# Designing a Helical Minibinder Against an Acyl Carrier Protein

The most distinctive residue of this site is a serine: in acyl carrier proteins, it carries the phosphopantetheine arm that holds the growing acyl chain. The target here is an acyl carrier protein from Alphaproteobacteria, and the binder is a 91-residue helical minibinder. Both the structures and the effects described below were computed, not measured by experiment.

Target sequence: MTTPLTDAETLRAWLKSYISAVLDLEADTVSTAVPFDSYGLDSVEAVIMAGVMEEEFSIRIDPTMVFEDPSIDGLVKALQGAGLVR

Starting binder sequence: RNRIIRAAEQLIRYLEENDEISAEDAVHIVDTIIEMAEKILEEDDGDHAEEIIELIQELMELKADIKENGVSPEQKERIIEILRKAIEILQ

This is the structural model for those sequences.
């Protein structure tokens, strides 16, 4: 038995919503393609976000996934590469 | 704050679960801990300021050593100790 994987579009929407809520921004100002620090999400907050994602989606996320390509698209790509997101 | 504690706990668990960490990843972790310490310093009007500044200085030295020599088990344990101390200060 396998649980269906979260799709990338669902995850991008969740990330935009989370980041906009944390930073008190409009969701459409949160680009998926730019580095997190471009709109003010620092690395501490990015690690926190990964922990929230683990609980929300019941997946294991290494904190380093938010460091190497630190954008929404980069995180989604890393999770897809690890087989955690389709 | 509780959010900073959560971040510190995640980093500790990652470090404890992974025996081998690239120097690049270790530097990013140390930079994150430095940011964490800076946030604690901003929030703490109390007597922890000198202690926090000393931790930041240690972290900068660890980062330079890791860049030159890579990550050792001893350095990894010291990073974990610093994270645990940050949690203690916030509690």
């Amino acid at each position: 038995m396998t649980t269906p994987l979260t799709d990338a579009e669902t995850l991008r929407a969740w990330l935009k919503s989370y980041i906009s809520a944390v930073l008190d921004l409009e969701a459409d100002t949160v680009s998926t393609a730019v580095p997190f620090d471009s709109y003010g999400l620092d690395s501490v907050e990015a690690v926190i976000m990964a922990g929230v994602m683990e609980e929300e989606f019941s997946i294991r996320i290494d904190p380093t996934m938010v460091f190497e390509d630190p954008s929404i698209d980069g995180l989604v790509k890393a999770l897809q590469g690890a087989g955690l997101v389709r | 704050r509780n959010r900073i504690i959560r971040a510190a706990e995640q980093l500790i668990r990652y470090l404890e679960e992974n025996d081998e960490i690239s120097a690049e990843d270790a530097v990013h972790i140390v930079d994150t801990i430095i940011e964490m310490a800076e946030k604690i310093l901003e929030e703490d009007d109390g007597d922890h300021a000198e202690e926090i500044i000393e931790l930041i200085q240690e972290l900068m030295e660890l980062k330079a050593d890791i860049k030159e020599n890579g990550v050792s088990p001893e350095q990894k344990e010291r990073i974990i100790e610093i994270l645990r101390k940050a949690i203690e200060i916030l509690q």

That serine is S43 of the target. Around it lie acidic residues (D42, E45, E54, D62, E68), a nonpolar strip (V44, V47, I48, A50, P63, F67) and one basic residue, R60. The starting binder covered this surface with its first two helices. In helix 1, binder R3 formed a salt bridge with target E45, binder E17 formed one with target R60, and binder A7 and L11 packed against the nonpolar strip. In helix 2, binder T32 hydrogen-bonded to target S43, and binder K39 formed a salt bridge with target D42.

## Trial 1: D to N at position 25

With D to N at position 25 engineered into the starting design, the first running best, the target was predicted to find it an unchanged partner. The running best stayed as it was. Position 25, in binder helix 2, packed on target T64 with either side chain. Elsewhere, binder L11 lost its contact with target V47, with no visible cost. The persistence of the T64 contact may explain the neutral result.

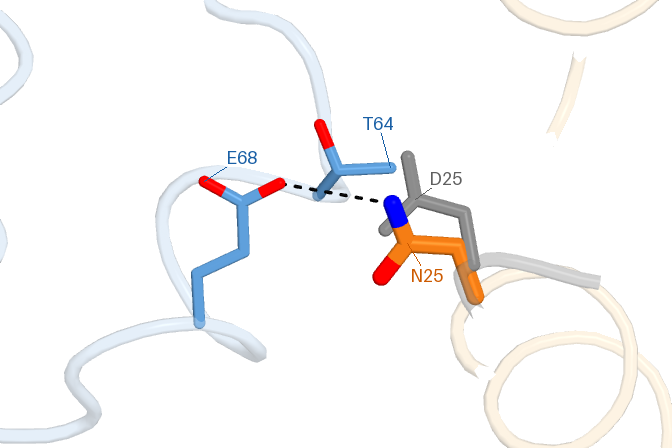
D to N at position 25 of the binder, near target residues T64 and E68, with the old side chain in gray, the new one in orange and the target's residues in blue. Each close-up shows one of several predicted models, with close polar atoms joined by dashes; some don't hold up in repeat predictions, and the text doesn't count them.

## Trial 2: E to L at position 35

Following E to L at position 35, the complex with the target was predicted to be more stable, and the substitution was carried forward. Binder E35, in helix 2, had hydrogen-bonded to target S43 and its backbone, but its negative charge sat close to that of target D42. L35 gave up those hydrogen bonds and packed on target D42 and V44. Relief of charge repulsion, together with nonpolar contact to V44, probably outweighed the loss.

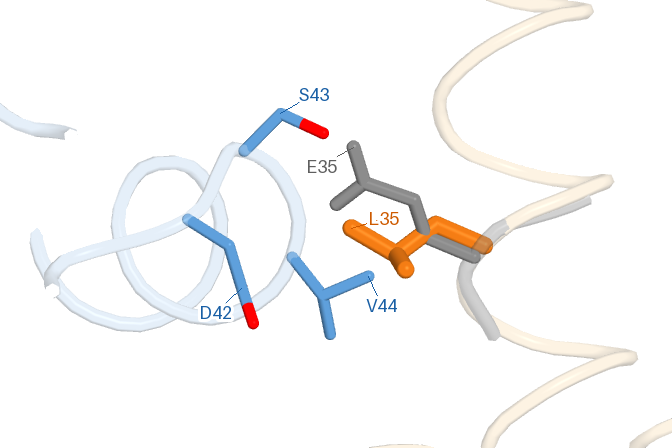
E to L at position 35 of the binder, near target residues D42, S43 and V44.

## Trial 3: D to P at position 25 and M to I at position 36

When D to P at position 25 and M to I at position 36 were introduced together into the running best, predicted binding was left essentially unchanged, so neither was kept. Binder P25 only grazed target T64, and the like charge near target E68 was gone. Binder I36 still packed on target V44, as M36 had. One nonpolar side chain replaced another at position 36, which may be why that contact survived.

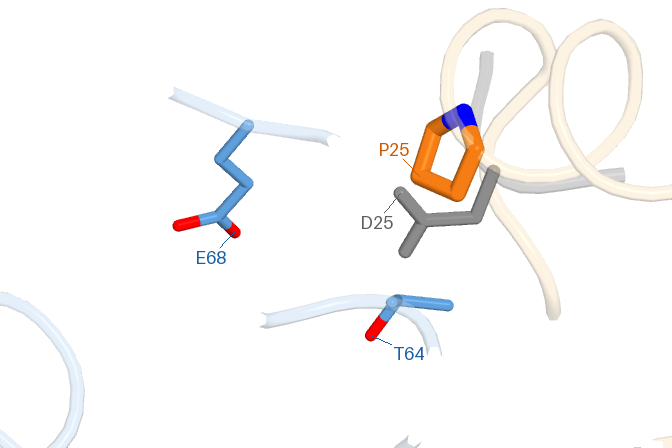
D to P at position 25 of the binder, near target residues T64 and E68.

## Trial 4: R to K at position 6 and Y to S at position 14

As a result of R to K at position 6 and Y to S at position 14, both in helix 1, predicted affinity toward the target was neither gained nor lost. The running best stood. Binder R6 had formed a salt bridge with target E55, which K6 hardly reached. Binder Y14 had packed on target D62, P63 and T64; S14 kept P63 and hydrogen-bonded to D62. Binder N18 also gained a hydrogen bond to D62, and binder I29 a contact with T64. These gains may have offset the losses.

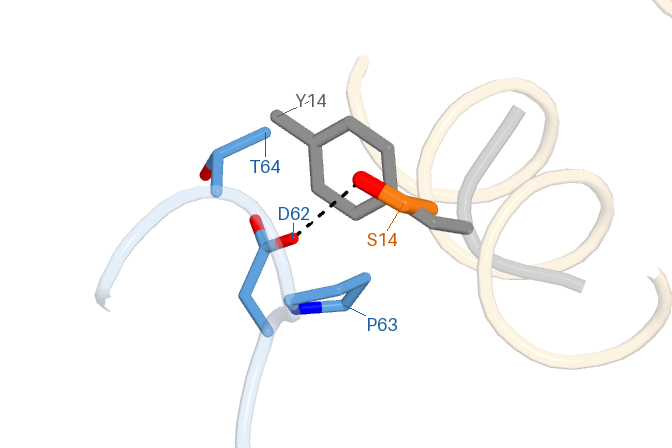
Y to S at position 14 of the binder, near target residues D62, P63 and T64.

## Trial 5: A to S at position 7 and L to Y at position 35

The effect of A to S at position 7 and L to Y at position 35 on binding was predicted to be strongly negative, and the pair was dropped. Binder A7 had packed on target V47 and I48, and binder L35 on target D42 and V44. Neither new side chain could be placed reliably, so its contacts cannot be read. Both substitutions put a hydroxyl group at a largely nonpolar contact, a possible cause, but the trial does not separate them.

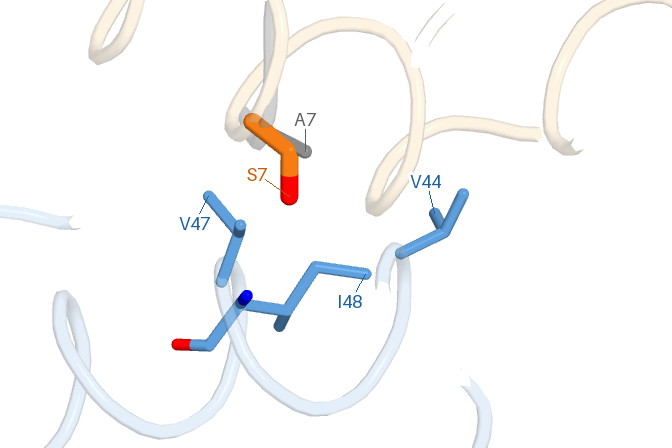
A to S at position 7 of the binder, laid onto the earlier design's pose, near target residues V44, V47 and I48.

## Trial 6: Q to L at position 10

Applied to the running best, Q to L at position 10 was predicted to favor binding, and it was carried forward. This helix 1 residue had packed on target V47 as glutamine. As leucine it packed on target A50 and P63 instead, while binder R6 gained a contact with target G51. A nonpolar side chain probably suits this nonpolar patch better than an amide does.

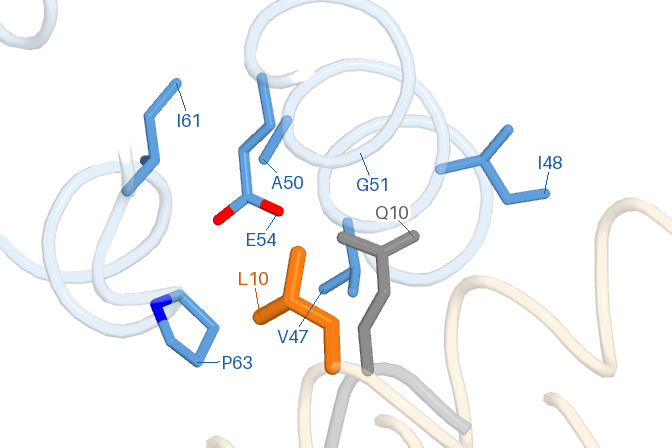
Q to L at position 10 of the binder, near target residues V47, A50, G51 and P63.

## Trial 7: R to Q at position 13

With R to Q at position 13 engineered into the binder, the target was predicted to find it a looser partner, and the arginine was retained. Binder R13, in helix 1, had formed a salt bridge with target E54 and a hydrogen bond to the backbone of target I61, despite lying near the like charge of target R60. Q13 held no lasting contact, and the neighboring binder residues R6, A7 and L10 shifted theirs. Loss of the charge pairing with E54 is the likeliest reason.

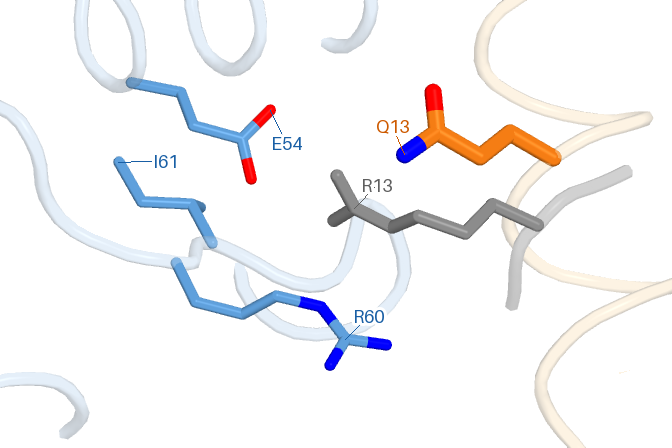
R to Q at position 13 of the binder, near target residues E54, R60 and I61.

## Trial 8: H to N at position 28

Following H to N at position 28, the complex with the target was predicted to be equally stable, and the running best did not change. Both binder H28 and its replacement N28, in helix 2, packed on target F67. Contact with the phenylalanine apparently did not depend on the histidine ring.

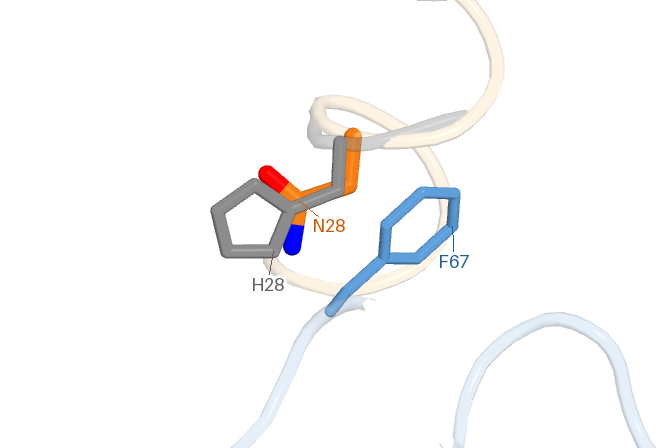
H to N at position 28 of the binder, near target residue F67.

## Trial 9: D to N at position 25

When D to N at position 25 was introduced again, now into a running best carrying L35 and L10, predicted binding was left essentially unchanged. The aspartate stayed. Binder N25 kept the contact with target T64 and removed a like charge close to target E68. That repulsion was probably too weak to matter much.

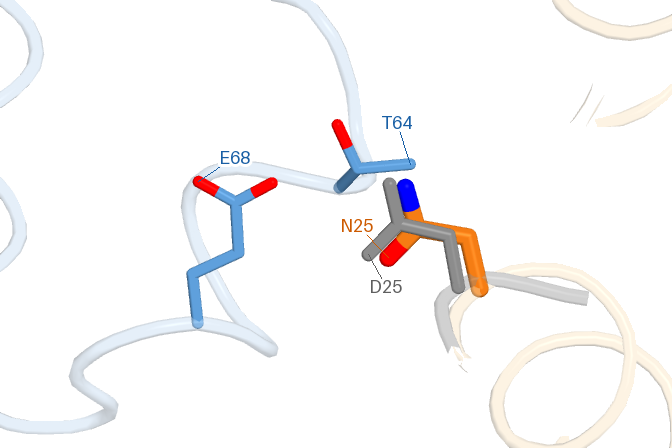
D to N at position 25 of the binder in the later background, near target residues T64 and E68.

## Trial 10: D to Q at position 25 and T to L at position 32

As a result of D to Q at position 25 and T to L at position 32, much of the predicted affinity toward the target was lost, and the pair was rejected. Binder Q25 still packed on target T64. Binder L32 packed on more of the target than T32 had, adding V47 and F67 to S43 and V44, but lost the hydrogen bond to S43. Binder L11 also lost its contact with V47. The missing hydrogen bond is a plausible cause, though the two substitutions were not tested apart.

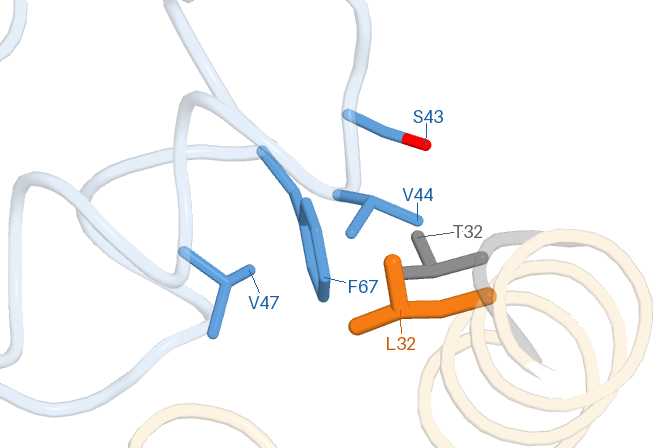
T to L at position 32 of the binder, near target residues S43, V44, V47 and F67.

## Trial 11: L to N at position 35 and M to Y at position 36

The effect of L to N at position 35 and M to Y at position 36 on binding was predicted to be strongly negative, and the running best was kept. Binder N35 retained target V44 but lost D42, while binder Y36 made only slight contact with V44. The salt bridge between binder R3 and target E45 also disappeared, although binder R6 and L10 gained contacts with target E55 and E54. Weaker nonpolar cover of V44 may be to blame, but neither substitution can be singled out.

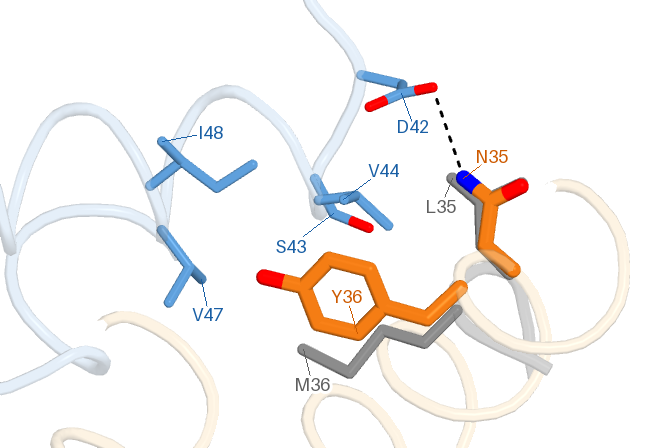
L to N at position 35 and M to Y at position 36 of the binder, near target residues D42, S43 and V44.

## Trial 12: E to A at position 42

Applied to the running best, E to A at position 42 was predicted to be binding-neutral, and it was not adopted. This helix 2 residue had no lasting contact with the target before or after the change, which fits the result.

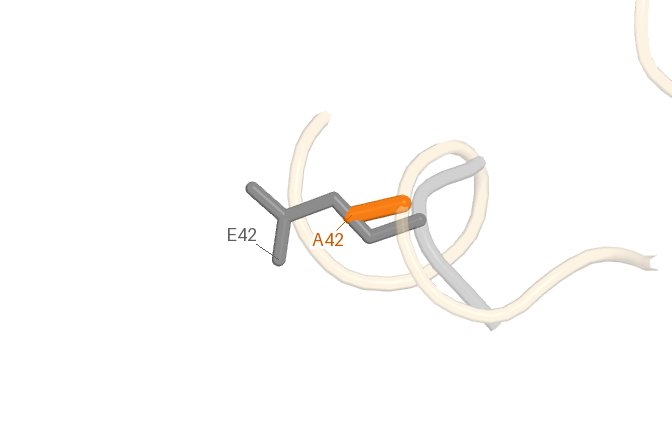
E to A at position 42 of the binder, with no target residue close enough to be drawn.

## Trial 13: Y to K at position 14 and T to H at position 32

With Y to K at position 14 and T to H at position 32 engineered into the binder, the target was predicted to find it a much looser partner, and both were discarded. Binder Y14 had packed on target D62, P63 and T64; binder T32 had hydrogen-bonded to target S43. Neither replacement could be positioned with confidence. The bulkier histidine may have fitted poorly beside S43, but the lysine could also have contributed.

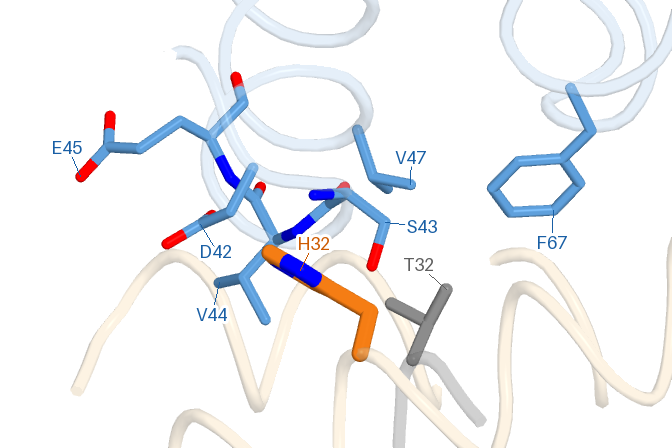
T to H at position 32 of the binder, laid onto the earlier design's pose, near target residues S43, V44, V47 and F67.

## Trial 14: I to V at position 21 and D to N at position 25

Following I to V at position 21 and D to N at position 25, the complex with the target was predicted to be equally stable, and the running best remained in place. Position 21, in a binder loop, made no lasting target contact with either side chain. Binder N25 again packed on target T64 without the like charge near target E68. With the T64 contact intact, little change would be expected.

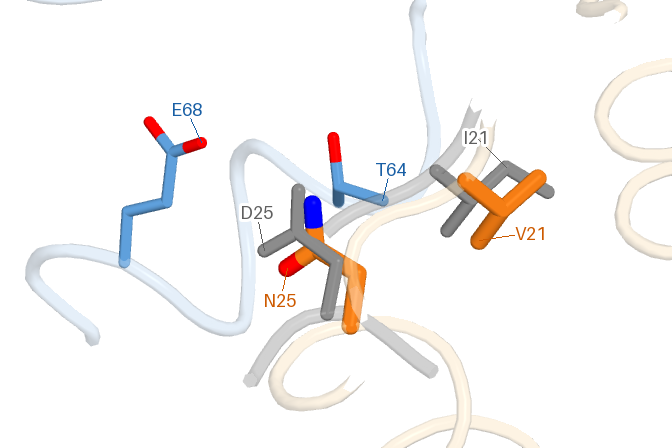
I to V at position 21 and D to N at position 25 of the binder, near target residues T64 and E68.

## Trial 15: T to A at position 32 and M to I at position 36

When T to A at position 32 and M to I at position 36 were introduced into the running best, predicted binding was greatly weakened, and neither was retained. Binder A32 lost the hydrogen bond to target S43 and most of its contact with S43 and V44. Binder I36 still packed on V44. The shortened, nonpolar side chain at position 32 is therefore the likelier cause, though the pair was not split.

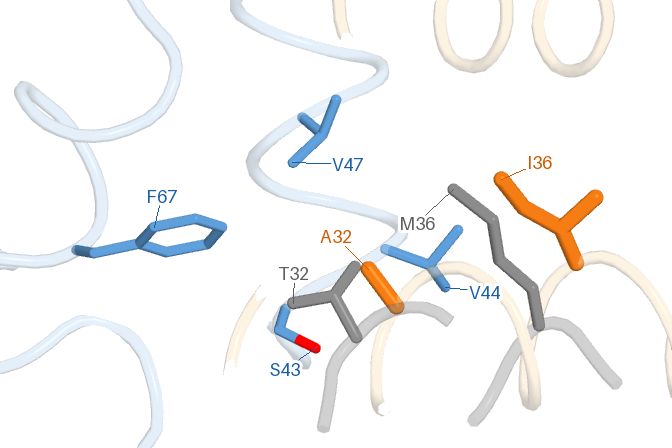
T to A at position 32 and M to I at position 36 of the binder, near target residues S43, V44, V47 and F67.

## Trial 16: M to E at position 36

As a result of M to E at position 36 alone, much of the predicted affinity toward the target was lost, and methionine was kept. Binder M36 had packed on target V44; E36 could not be placed reliably. A negative charge is probably a poor match for nonpolar V44, particularly with acidic target residues D42 and E45 nearby.

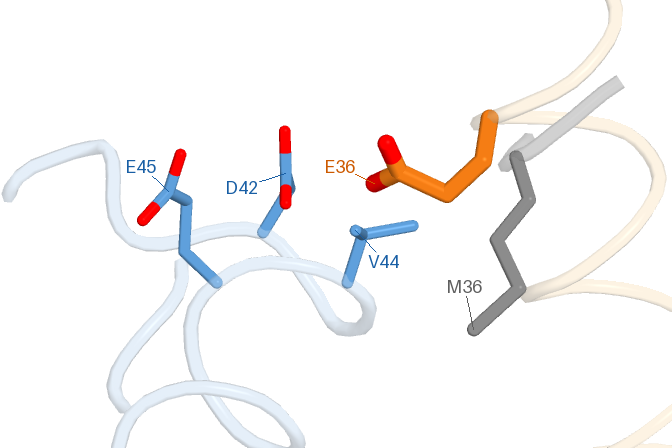
M to E at position 36 of the binder, laid onto the earlier design's pose, near target residues D42, V44 and E45.

## Trial 17: R to Q at position 6 and L to Y at position 11

The effect of R to Q at position 6 and L to Y at position 11 on binding was predicted to be negative, and the pair was set aside. Binder Q6 lost the salt bridge with target E55 but kept its contact with target G51 and hydrogen-bonded to the G51 backbone. Binder Y11 kept target V47 and P63 and added F67. The contacts alone do not explain the decline, and the trial does not say which substitution caused it.

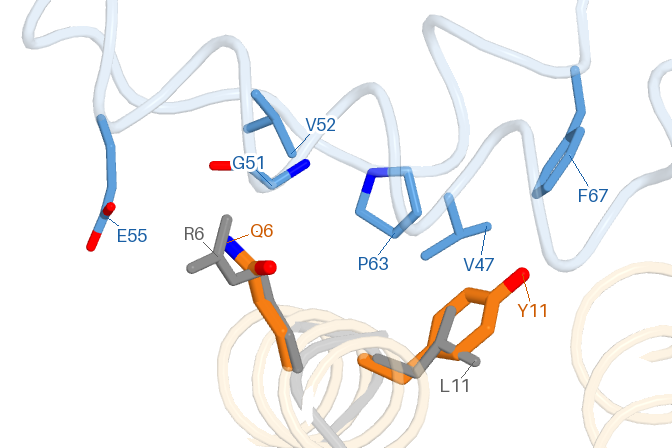
R to Q at position 6 and L to Y at position 11 of the binder, near target residues V47, G51, E55, P63 and F67.

## Trial 18: R to I at position 6 and K to R at position 85

Applied to the running best, R to I at position 6 and K to R at position 85 were together predicted to favor binding strongly, and both were carried forward. Binder I6 kept its packing on target G51 but gave up the salt bridge with target E55. Position 85, in binder helix 4, had no lasting target contact before or after. A nonpolar side chain may suit the surface around G51, but the pair was never separated, and the contacts do not account for so large a gain.

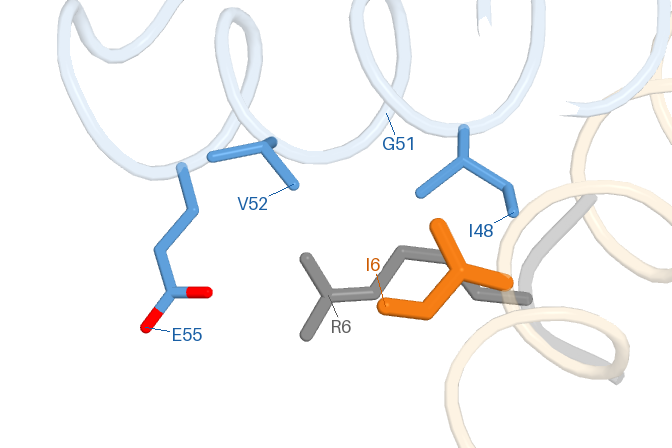
R to I at position 6 of the binder, near target residues I48, G51, V52 and E55.

## Trial 19: A to L at position 7

With A to L at position 7 engineered into the binder, the target was predicted to find it a looser partner, and alanine stayed. Binder L7 kept target V47 and I48 and added V44, but binder M36 lost its own contact with V44. The larger side chain probably crowded its neighbor on the same valine.

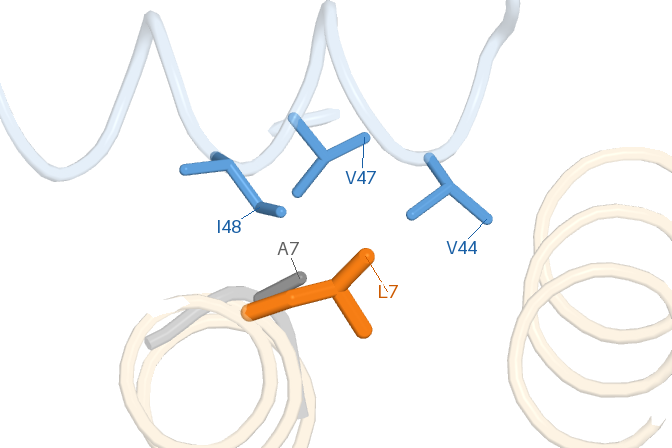
A to L at position 7 of the binder, near target residues V44, V47 and I48.

## The best design

The best design overall was the one from trial 18, carrying L35, L10, I6 and R85. It was predicted to bind far better than the starting design.

Final binder sequence: RNRIIIAAELLIRYLEENDEISAEDAVHIVDTIILMAEKILEEDDGDHAEEIIELIQELMELKADIKENGVSPEQKERIIEILRRAIEILQ

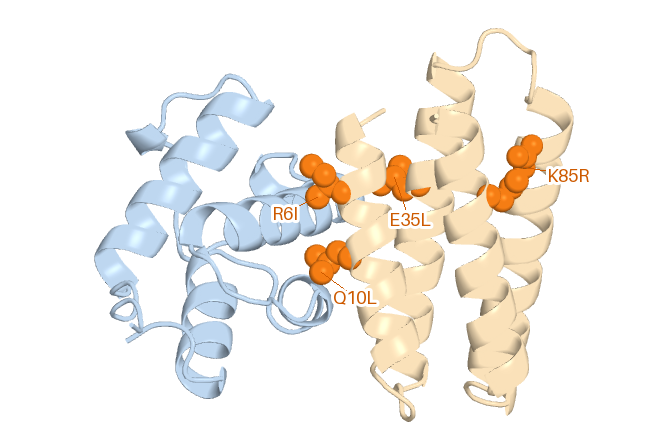
The whole final complex, with the target in pale blue, the binder in pale orange and the side chains that differ from the start as orange spheres.

## What this target wants from a binder

The predictions favor a two-helix interface that is nonpolar at its center and carries selected charges at its edges. Facing target V44, they favor leucine at binder position 35 over glutamate, and an unbranched or branched nonpolar residue at position 36. Glutamate at position 36 was strongly disfavored on its own. Asparagine or tyrosine at position 35 appeared only in poor pairs, so those warnings are less certain.

Along target A50 and P63, the predictions favor leucine at binder position 10. At position 7, beside target V47 and I48, they favor small alanine over leucine; serine was tested only in a poor pair. Isoleucine at position 6, near target G51, belonged to the most favorable pair, but its own share is unknown.

Beside target S43, threonine at binder position 32 looks important. Leucine, histidine and alanine there all accompanied large predicted losses, though always with a second substitution. Basic residues suit the acidic rim: R13 opposite target E54 was supported by direct replacement, whereas R3 opposite E45 and K39 opposite D42 were never replaced.

Binder positions 25 and 28 appear tolerant, at least of asparagine, so they offer little leverage. The main things to avoid are acidic side chains facing D42 or V44, extra bulk at position 7, and the assumption that more contacts mean stronger binding: several substitutions that widened contact were still predicted to weaken the complex.